Student: The target is a YdhG-like domain-containing protein from Microbacteriaceae: MTRAEVDRYLSELDHPQAGTLAELCAIVRAADPRVQETIKWNAPSFFIAEHFATTGLSPRGQLRLVLHTGAKKLSEPLVVTVAGADGLLEWKGTDRAVVIVRDAEQLEGIREALGGVLRQWIAQTQPAP

The starting nanobody, numbered sequentially, is: QVQLVESGGGMVQPGGSLRLSCAASGFTFSDNGMSWVRRAPGKGPEWVSYIHSFGVMTDYADSVKGRFTISRDNAKNTLYLQMNSLKPEDTALYYCARYFVLAWPGGNDIWGQGTQVTVSS

The predicted pose of the binder on its target:
């Protein structure tokens, strides 16, 4: 049902980056077998126990993935550390970062690195399996 | 009833600053991205800035980047635009708009009435 929500959203989207968004969703989904998805904040968003990754398309057509720890501020904010990102992340504090996805070719070029980032993020933000 | 109400406009000298506010009601503000759009005298609408639901993803038109800052307070259902280093060419009616990507192209589906900003010596 939640996968169906995302599929419907993507099918209704008349945007030049719709295909790239679909590929980004597939990368996030594949990061961990526990990952679930839904539409939240008017965009595909991904969770295990809490939302940790949310996509967004801007009015200028920029595709971004926000890595986060959920909507609510924690009384003790997490400090997330990521190895091997090499300029992939724009940090917005200790527990939020943005990945800018320019197009499908660039996304394919960063696929492996992004997968590693996602696994590290999940390991630090979600309960152990 | 869905409403967006802008305030904070006025007259200012070049180099001055203004902070615009937009009060939202009738929809779940925290679920929606928001935009500022302006209309200068004799011109069509010009997109100014965008902010994602979370507030960490922002974007700006090149003409305002570095001078304007978009922000939001989801607890107060309020969108803001801090405008610094204002220039005469920033004179316009400024609209708050709800961004909805499925309304592409353009992407804004609900608009306020606008608040006037005038920059002149």
């Amino acid at each position: 049902m939640t996968r169906a929500e995302v599929d419907r959203y993507l099918s209704e989207l008349d945007h030049p980056q719709a295909g790239t968004l679909a590929e980004l969703c597939a990368i996030v989904r594949a990061a961990d077998p526990r990952v679930q998805e839904t539409i939240k904040w008017n965009a595909p968003s991904f969770f295990i126990a809490e939302h940790f990754a949310t996509t967004g398309l801007s009015p200028r057509g920029q595709l971004r993935l926000v890595l986060h720890t959920g909507a609510k501020k924690l009384s003790e904010p997490l400090v997330v550390t990521v190895a091997g990102a090499d300029g992939l992340l724009e940090w917005k504090g200790t527990d939020r970062a943005v990945v800018i996805v320019r197009d499908a070719e660039q996304l394919e070029g960063i696929r492996e690195a992004l997968g590693g980032v996602l696994r590290q993020w999940i390991a630090q933000t979600q309960p152990a399996p | 009833q869905v409403q967006l109400v802008e305030s904070g406009g006025g007259m200012v000298q070049p180099g001055g600053s203004l902070r615009l506010s937009c009060a939202a009601s009738g929809f779940t503000f925290s679920d929606n991205g928001m935009s500022w759009v302006r209309r200068a005298p004799g011109k069509g609408p010009e997109w100014v800035s965008y902010i994602h639901s979370f507030g960490v993803m922002t974007d700006y038109a090149d003409s305002v980047k570095g001078r304007f800052t978009i922000s939001r307070d989801n607890a107060k259902n309020t969108l803001y635009l801090q405008m610094n280093s204002l220039k005469p060419e920033d004179t316009a009616l400024y609209y708050c708009a709800r961004y909805f990507v499925l309304a592409w192209p353009g992407g804004n589906d609900i608009w306020g009435q606008g608040t006037q900003v005038t920059v002149s010596s």

All structures here are computed, and the binding effects are predicted from them rather than measured.

Suppose S30I, S35F and F54Y are introduced into the binder. What happens to its binding?

Tutor: It probably weakens, so the start remains the working design. In CDR1, S30 and S35 only graze the target's W41 and P59, while F54 in CDR2 nestles against its W41, T54, V66 and H68. All three side chains grow, so crowding is possible, but the variant cannot be placed reliably enough to tell.

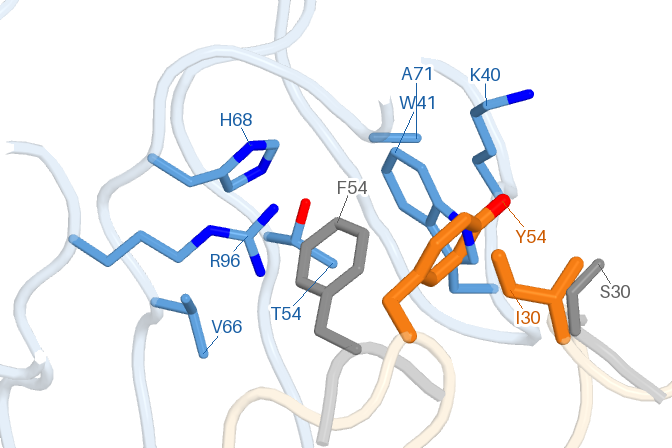
F54Y and S30I, overlaid on the earlier pose near target W41, V66 and H68, with old side chains gray, new ones orange and target residues blue. In every panel, a dashed line is a polar contact in that particular model; the text counts only contacts that most of the models share.

Student: Can I order F54Y with W104G without worrying about losing binding?

Tutor: No, binding likely drops. Tyrosine adds a hydroxyl to a packed ring, and glycine removes the CDR3 side chain lying against target D14, H15, P16 and P59. With no dependable pose, either change could be responsible.

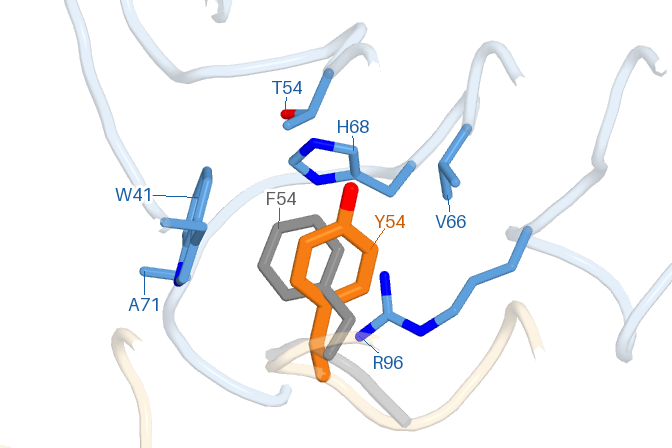
F54Y beside target W41, T54, V66 and H68.

Student: Can you tell me whether D59Q damages the interface?

Tutor: Yes, binding likely suffers. D59 in CDR2 hydrogen-bonds to the target's S58 and forms a salt bridge with its R60. The new contacts are uncertain, but glutamine presumably gives up the charge pairing without enough packing to compensate.

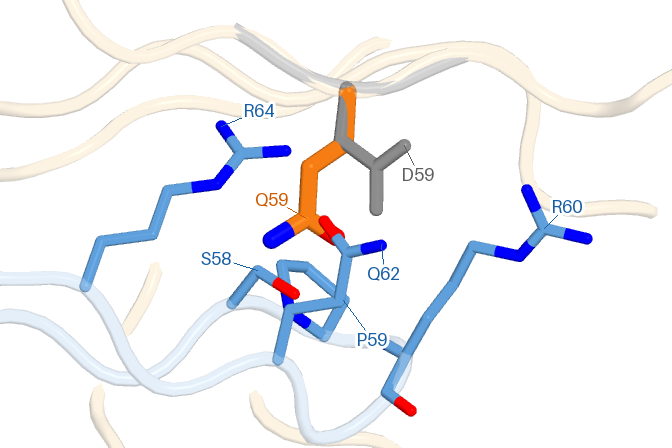
D59Q, overlaid on the earlier pose near target S58 and R60.

Student: What is the expected affinity change for S30Y, F54T and V101E together?

Tutor: A decrease. V101 in CDR3 sits against target Y9, L13 and L57, a greasy patch that probably suits a charge poorly, and threonine removes the ring at binder position 54. The variant's placement is unclear, and no single change can be blamed.

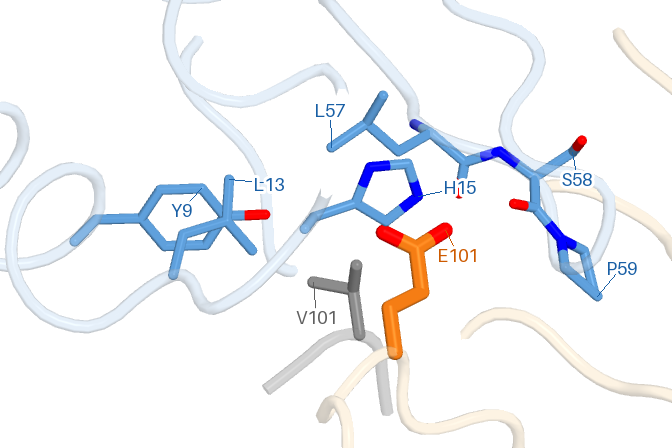
V101E, overlaid on the earlier pose near target Y9, L13 and L57.

Student: True or false: Y50F with D59F would cost some binding.

Tutor: True, a loss is predicted. Y50 in CDR2, which rests on target S58 and P59, loses its hydroxyl, while D59 loses the charge that pairs with target R60. No trustworthy pose shows what the phenylalanines do instead.

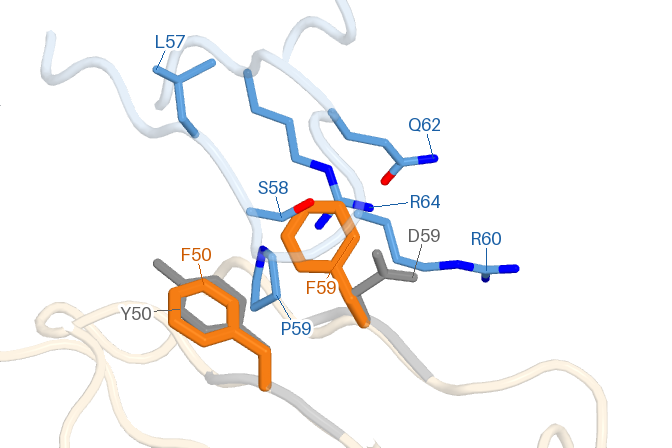
D59F and Y50F, overlaid on the earlier pose near target S58, P59 and R60.

Student: Suppose S30R and T58L go in. What happens?

Tutor: Probably little change, and the working design stays. Binder position 30 still just brushes target W41. In CDR2, T58's backbone hydrogen bond to target R64 gives way to a glancing contact, suggesting that bond is dispensable.

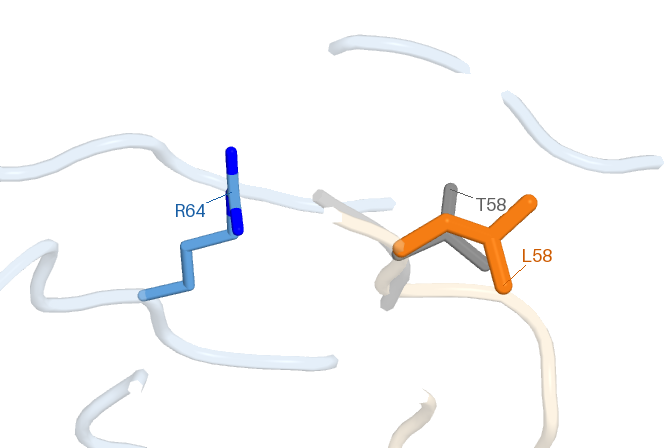
T58L beside target R64.

Student: Can I order F100N without risking binding?

Tutor: Yes, binding should improve greatly, and this becomes the working design. F100 in CDR3 hardly reaches target N42, and asparagine makes no lasting contact. Nearby, the binder's L102 takes over from V101 against target Y9. These contacts don't explain so large a gain; perhaps the loop settles better without the bulky ring.

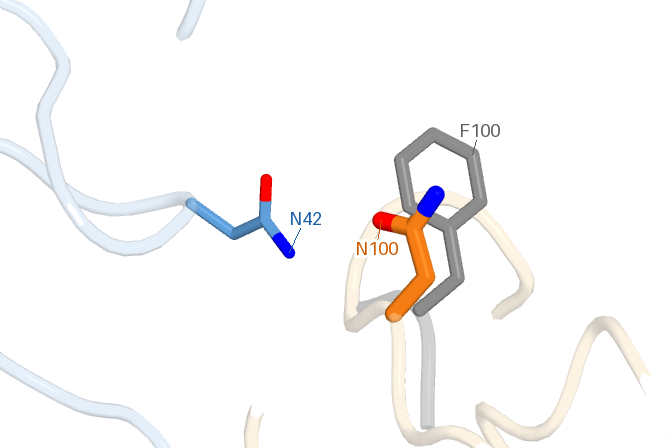
F100N beside target N42.

Student: Can you tell me whether Y50W with H52D damages the interface?

Tutor: No, it likely benefits binding, and both changes carry forward. W50 keeps the packing on target S58 and P59, while position 52, also in CDR2, goes from skimming target T54 and T55 to skimming V66. The binder's N100 replaces N32 in hydrogen-bonding to target N42, and its D62 loses a salt bridge to target R60. Neither change can be credited alone.

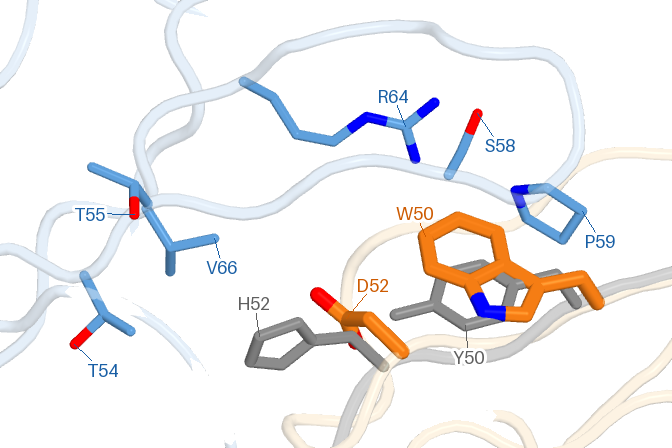
Y50W and H52D near target T54, S58, P59, R64 and V66.

Student: What affinity change is expected for F54D?

Tutor: A decrease. Aspartate gains a salt bridge to the target's R96 but abandons the packing against its W41, T54, V66 and H68. A charge pair apparently cannot replace a ring in this largely nonpolar pocket.

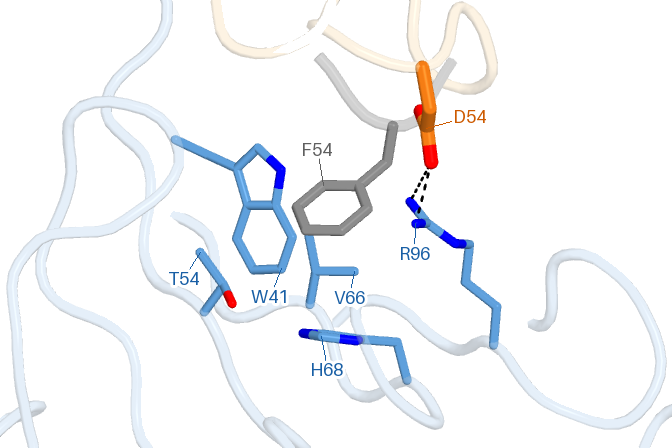
F54D among target W41, V66, H68 and R96.

Student: True or false: M57V, W104K and N108Y together would cost binding.

Tutor: False; a gain is predicted, and all three join the working design. V57 in CDR2 meets target R64 and V98 as methionine does, with a shorter, stiffer side chain. In CDR3, K104 gives up tryptophan's contacts with target H15 and P16, and Y108 comes just within reach of target P59. Hydrogen bonds from the binder's Y99 and N100 also disappear, so the contacts leave the gain unexplained.

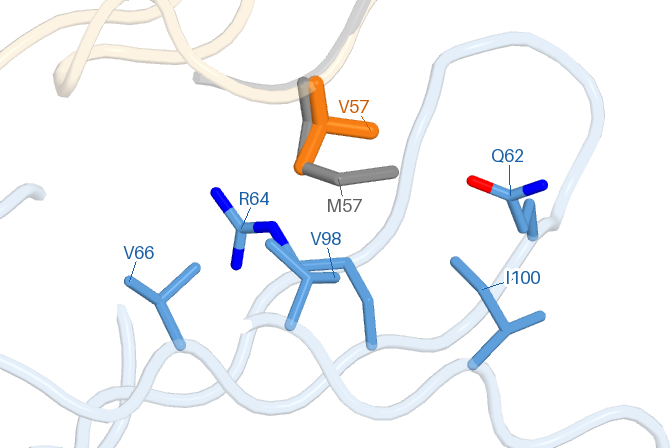
M57V near target R64 and V98.

Student: Suppose D52N and V56I are introduced. How does binding respond?

Tutor: Probably very little, so neither is kept. In the working design, D52 forms a salt bridge with target R64, which asparagine loses. V56 in CDR2 touches target V66 and K92, whereas isoleucine reaches K92, R96 and V98. The effects may offset each other.

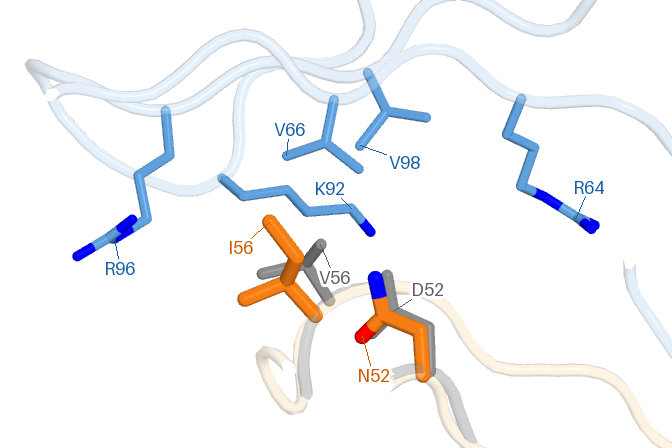
V56I and D52N near target R64, V66, K92, R96 and V98.

Student: Can I order L102V without losing binding?

Tutor: Yes, binding should hold steady, though the working design keeps leucine. L102 covers Y9, E12 and L13 at the end of a target helix. Valine retains only Y9, while binder N100 picks up target N42, so the longer reach seems optional.

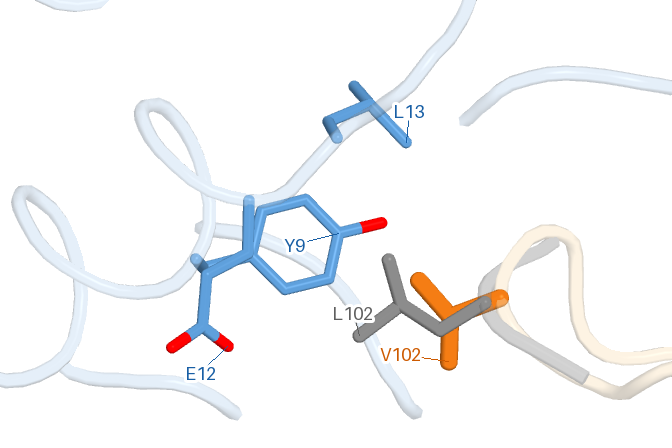
L102V beside target Y9, E12 and L13.

Student: Would D59W damage the interface?

Tutor: No, binding likely holds, but D59 stays. Tryptophan lies against target R60 in place of the salt bridge. A broad ring can pair well with arginine, which may supply the compensation that glutamine lacks in the earlier round.

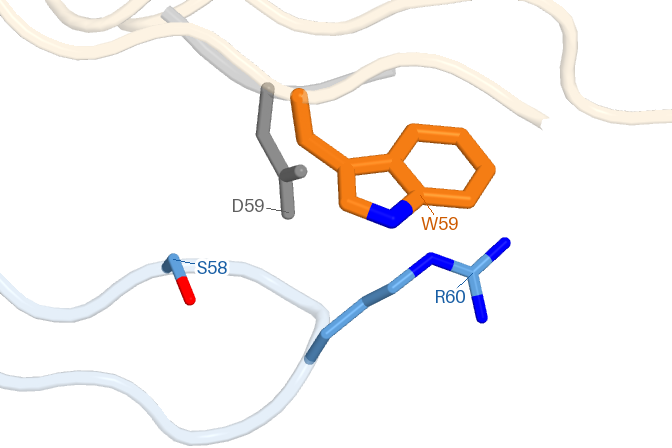
D59W beside target S58 and R60.

Student: What is the expected affinity change for D31F, N32L and Y99Q?

Tutor: A large decrease. In CDR1, position 31 stays against target W41, but L32 can only touch target N42, where asparagine hydrogen-bonds. In CDR3, Q99 trades tyrosine's packing on target S58 and P59 for a hydrogen bond to the backbone of target L57, and binder V101 loses contact with that leucine. Losing the ring plausibly matters, though this round doesn't isolate it.

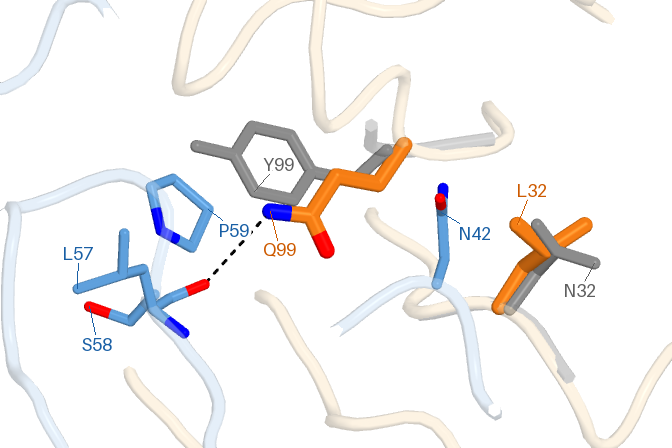
Y99Q and N32L near target N42, L57, S58 and P59.

Student: True or false: S30R with W50L would cost binding.

Tutor: True, and the predicted loss is large. Binder position 30 remains at the fringe of target W41, and S30R appears harmless alongside T58L, so suspicion falls on W50L. Leucine still meets target S58 and P59, so the contacts alone don't account for it; a flat ring may cover proline better.

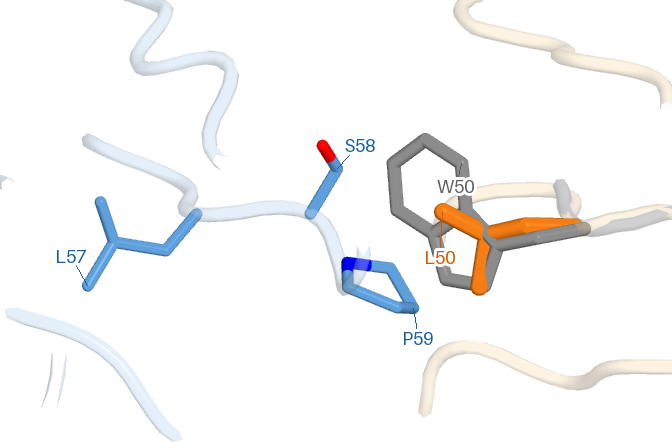
W50L beside target L57, S58 and P59.

Student: Suppose D52N, F54Y and V56A go in together. What happens?

Tutor: Binding probably weakens. N52 loses the salt bridge to target R64, and A56 keeps target K92 but not V66. Y54 lies against target V66 and R96, letting go of W41, T54 and H68. Every variant with F54Y is predicted to fare worse, hinting that the hydroxyl fits poorly, but it never appears alone.

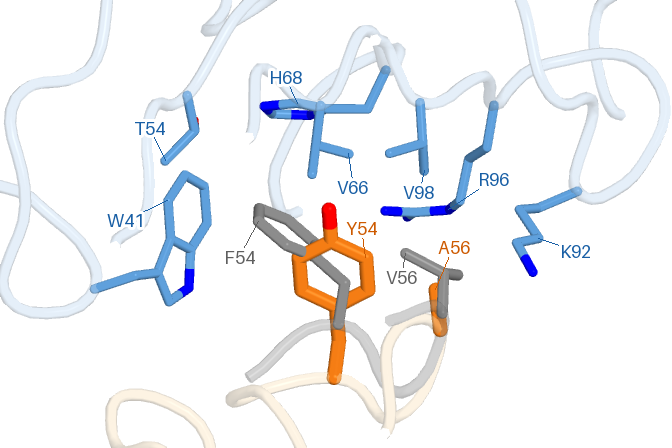
F54Y and V56A among target W41, V66, K92 and R96.

Student: Can I order W50M with F54M without worrying about binding?

Tutor: No, binding likely drops sharply. M50 keeps target P59 but loses S58, and M54 keeps target W41, V66 and H68 but loses T54. Flexible methionine seems a poor substitute for a rigid ring at one or both sites.

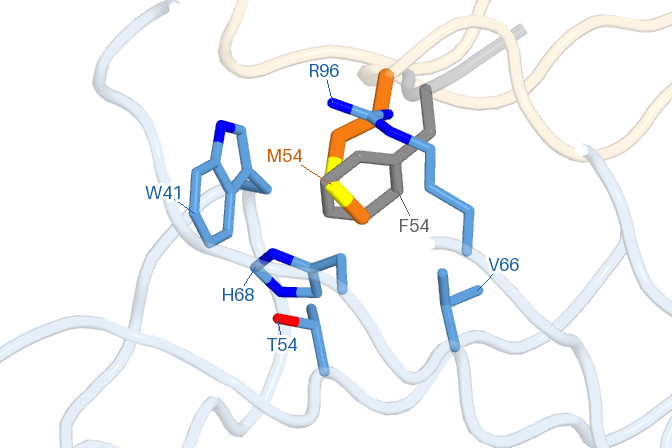
F54M among target W41, T54, V66 and H68.

Student: Can you tell me whether W50Y damages the interface?

Tutor: No, it likely benefits binding, and the change is kept. Tyrosine preserves the packing on target S58 and P59 and adds a hydrogen bond to target R64, probably through its hydroxyl. Binder V56 also gains contact with target V98. Since this restores the starting residue, H52D may be the useful half of the earlier pair, although the surrounding sequence now differs.

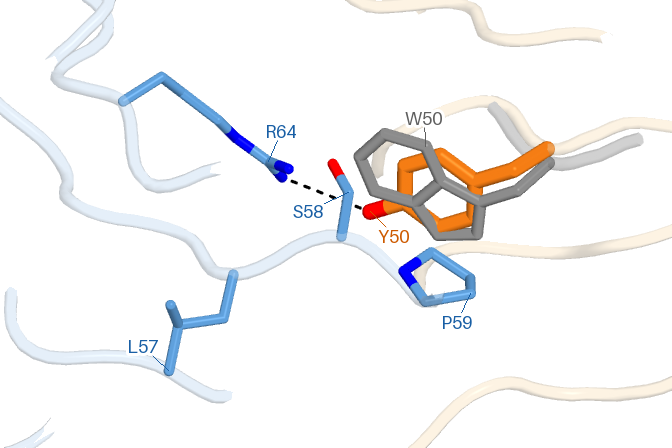
W50Y near target S58, P59 and R64.

Student: Which design ranks highest overall?

Tutor: The one carrying H52D, M57V, F100N, W104K and N108Y, with a confidently modelled interface and far better predicted binding than the start: QVQLVESGGGMVQPGGSLRLSCAASGFTFSDNGMSWVRRAPGKGPEWVSYIDSFGVVTDYADSVKGRFTISRDNAKNTLYLQMNSLKPEDTALYYCARYNVLAKPGGYDIWGQGTQVTVSS

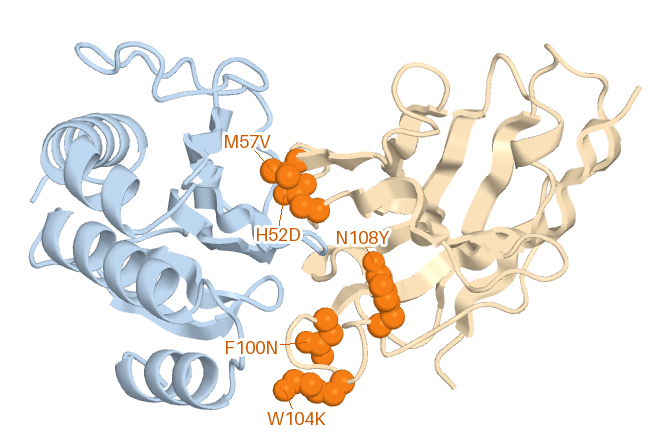
The final complex, with the target pale blue, the binder pale orange and side chains that differ from the start as orange spheres.

Student: So what does this target want from a binder?

Tutor: The predictions favor aromatic anchors: F54 in the target's W41, T54, V66 and H68 pocket, and Y50, probably with Y99, over its S58 and P59. Around them, they favor aliphatic side chains, with V56 and V57 on the target's strands near V98, and V101 and L102 around its L13. Target R60 accepts aspartate or tryptophan at binder position 59, and asparagine is much preferred to phenylalanine at binder position 100, even without a steady contact.

They argue against aspartate at 54 and glutamine at 59. Less certainly, because the changes come in groups, they also disfavor other replacements for F54, a nonaromatic residue at 50 or 99, and a negative charge at 101.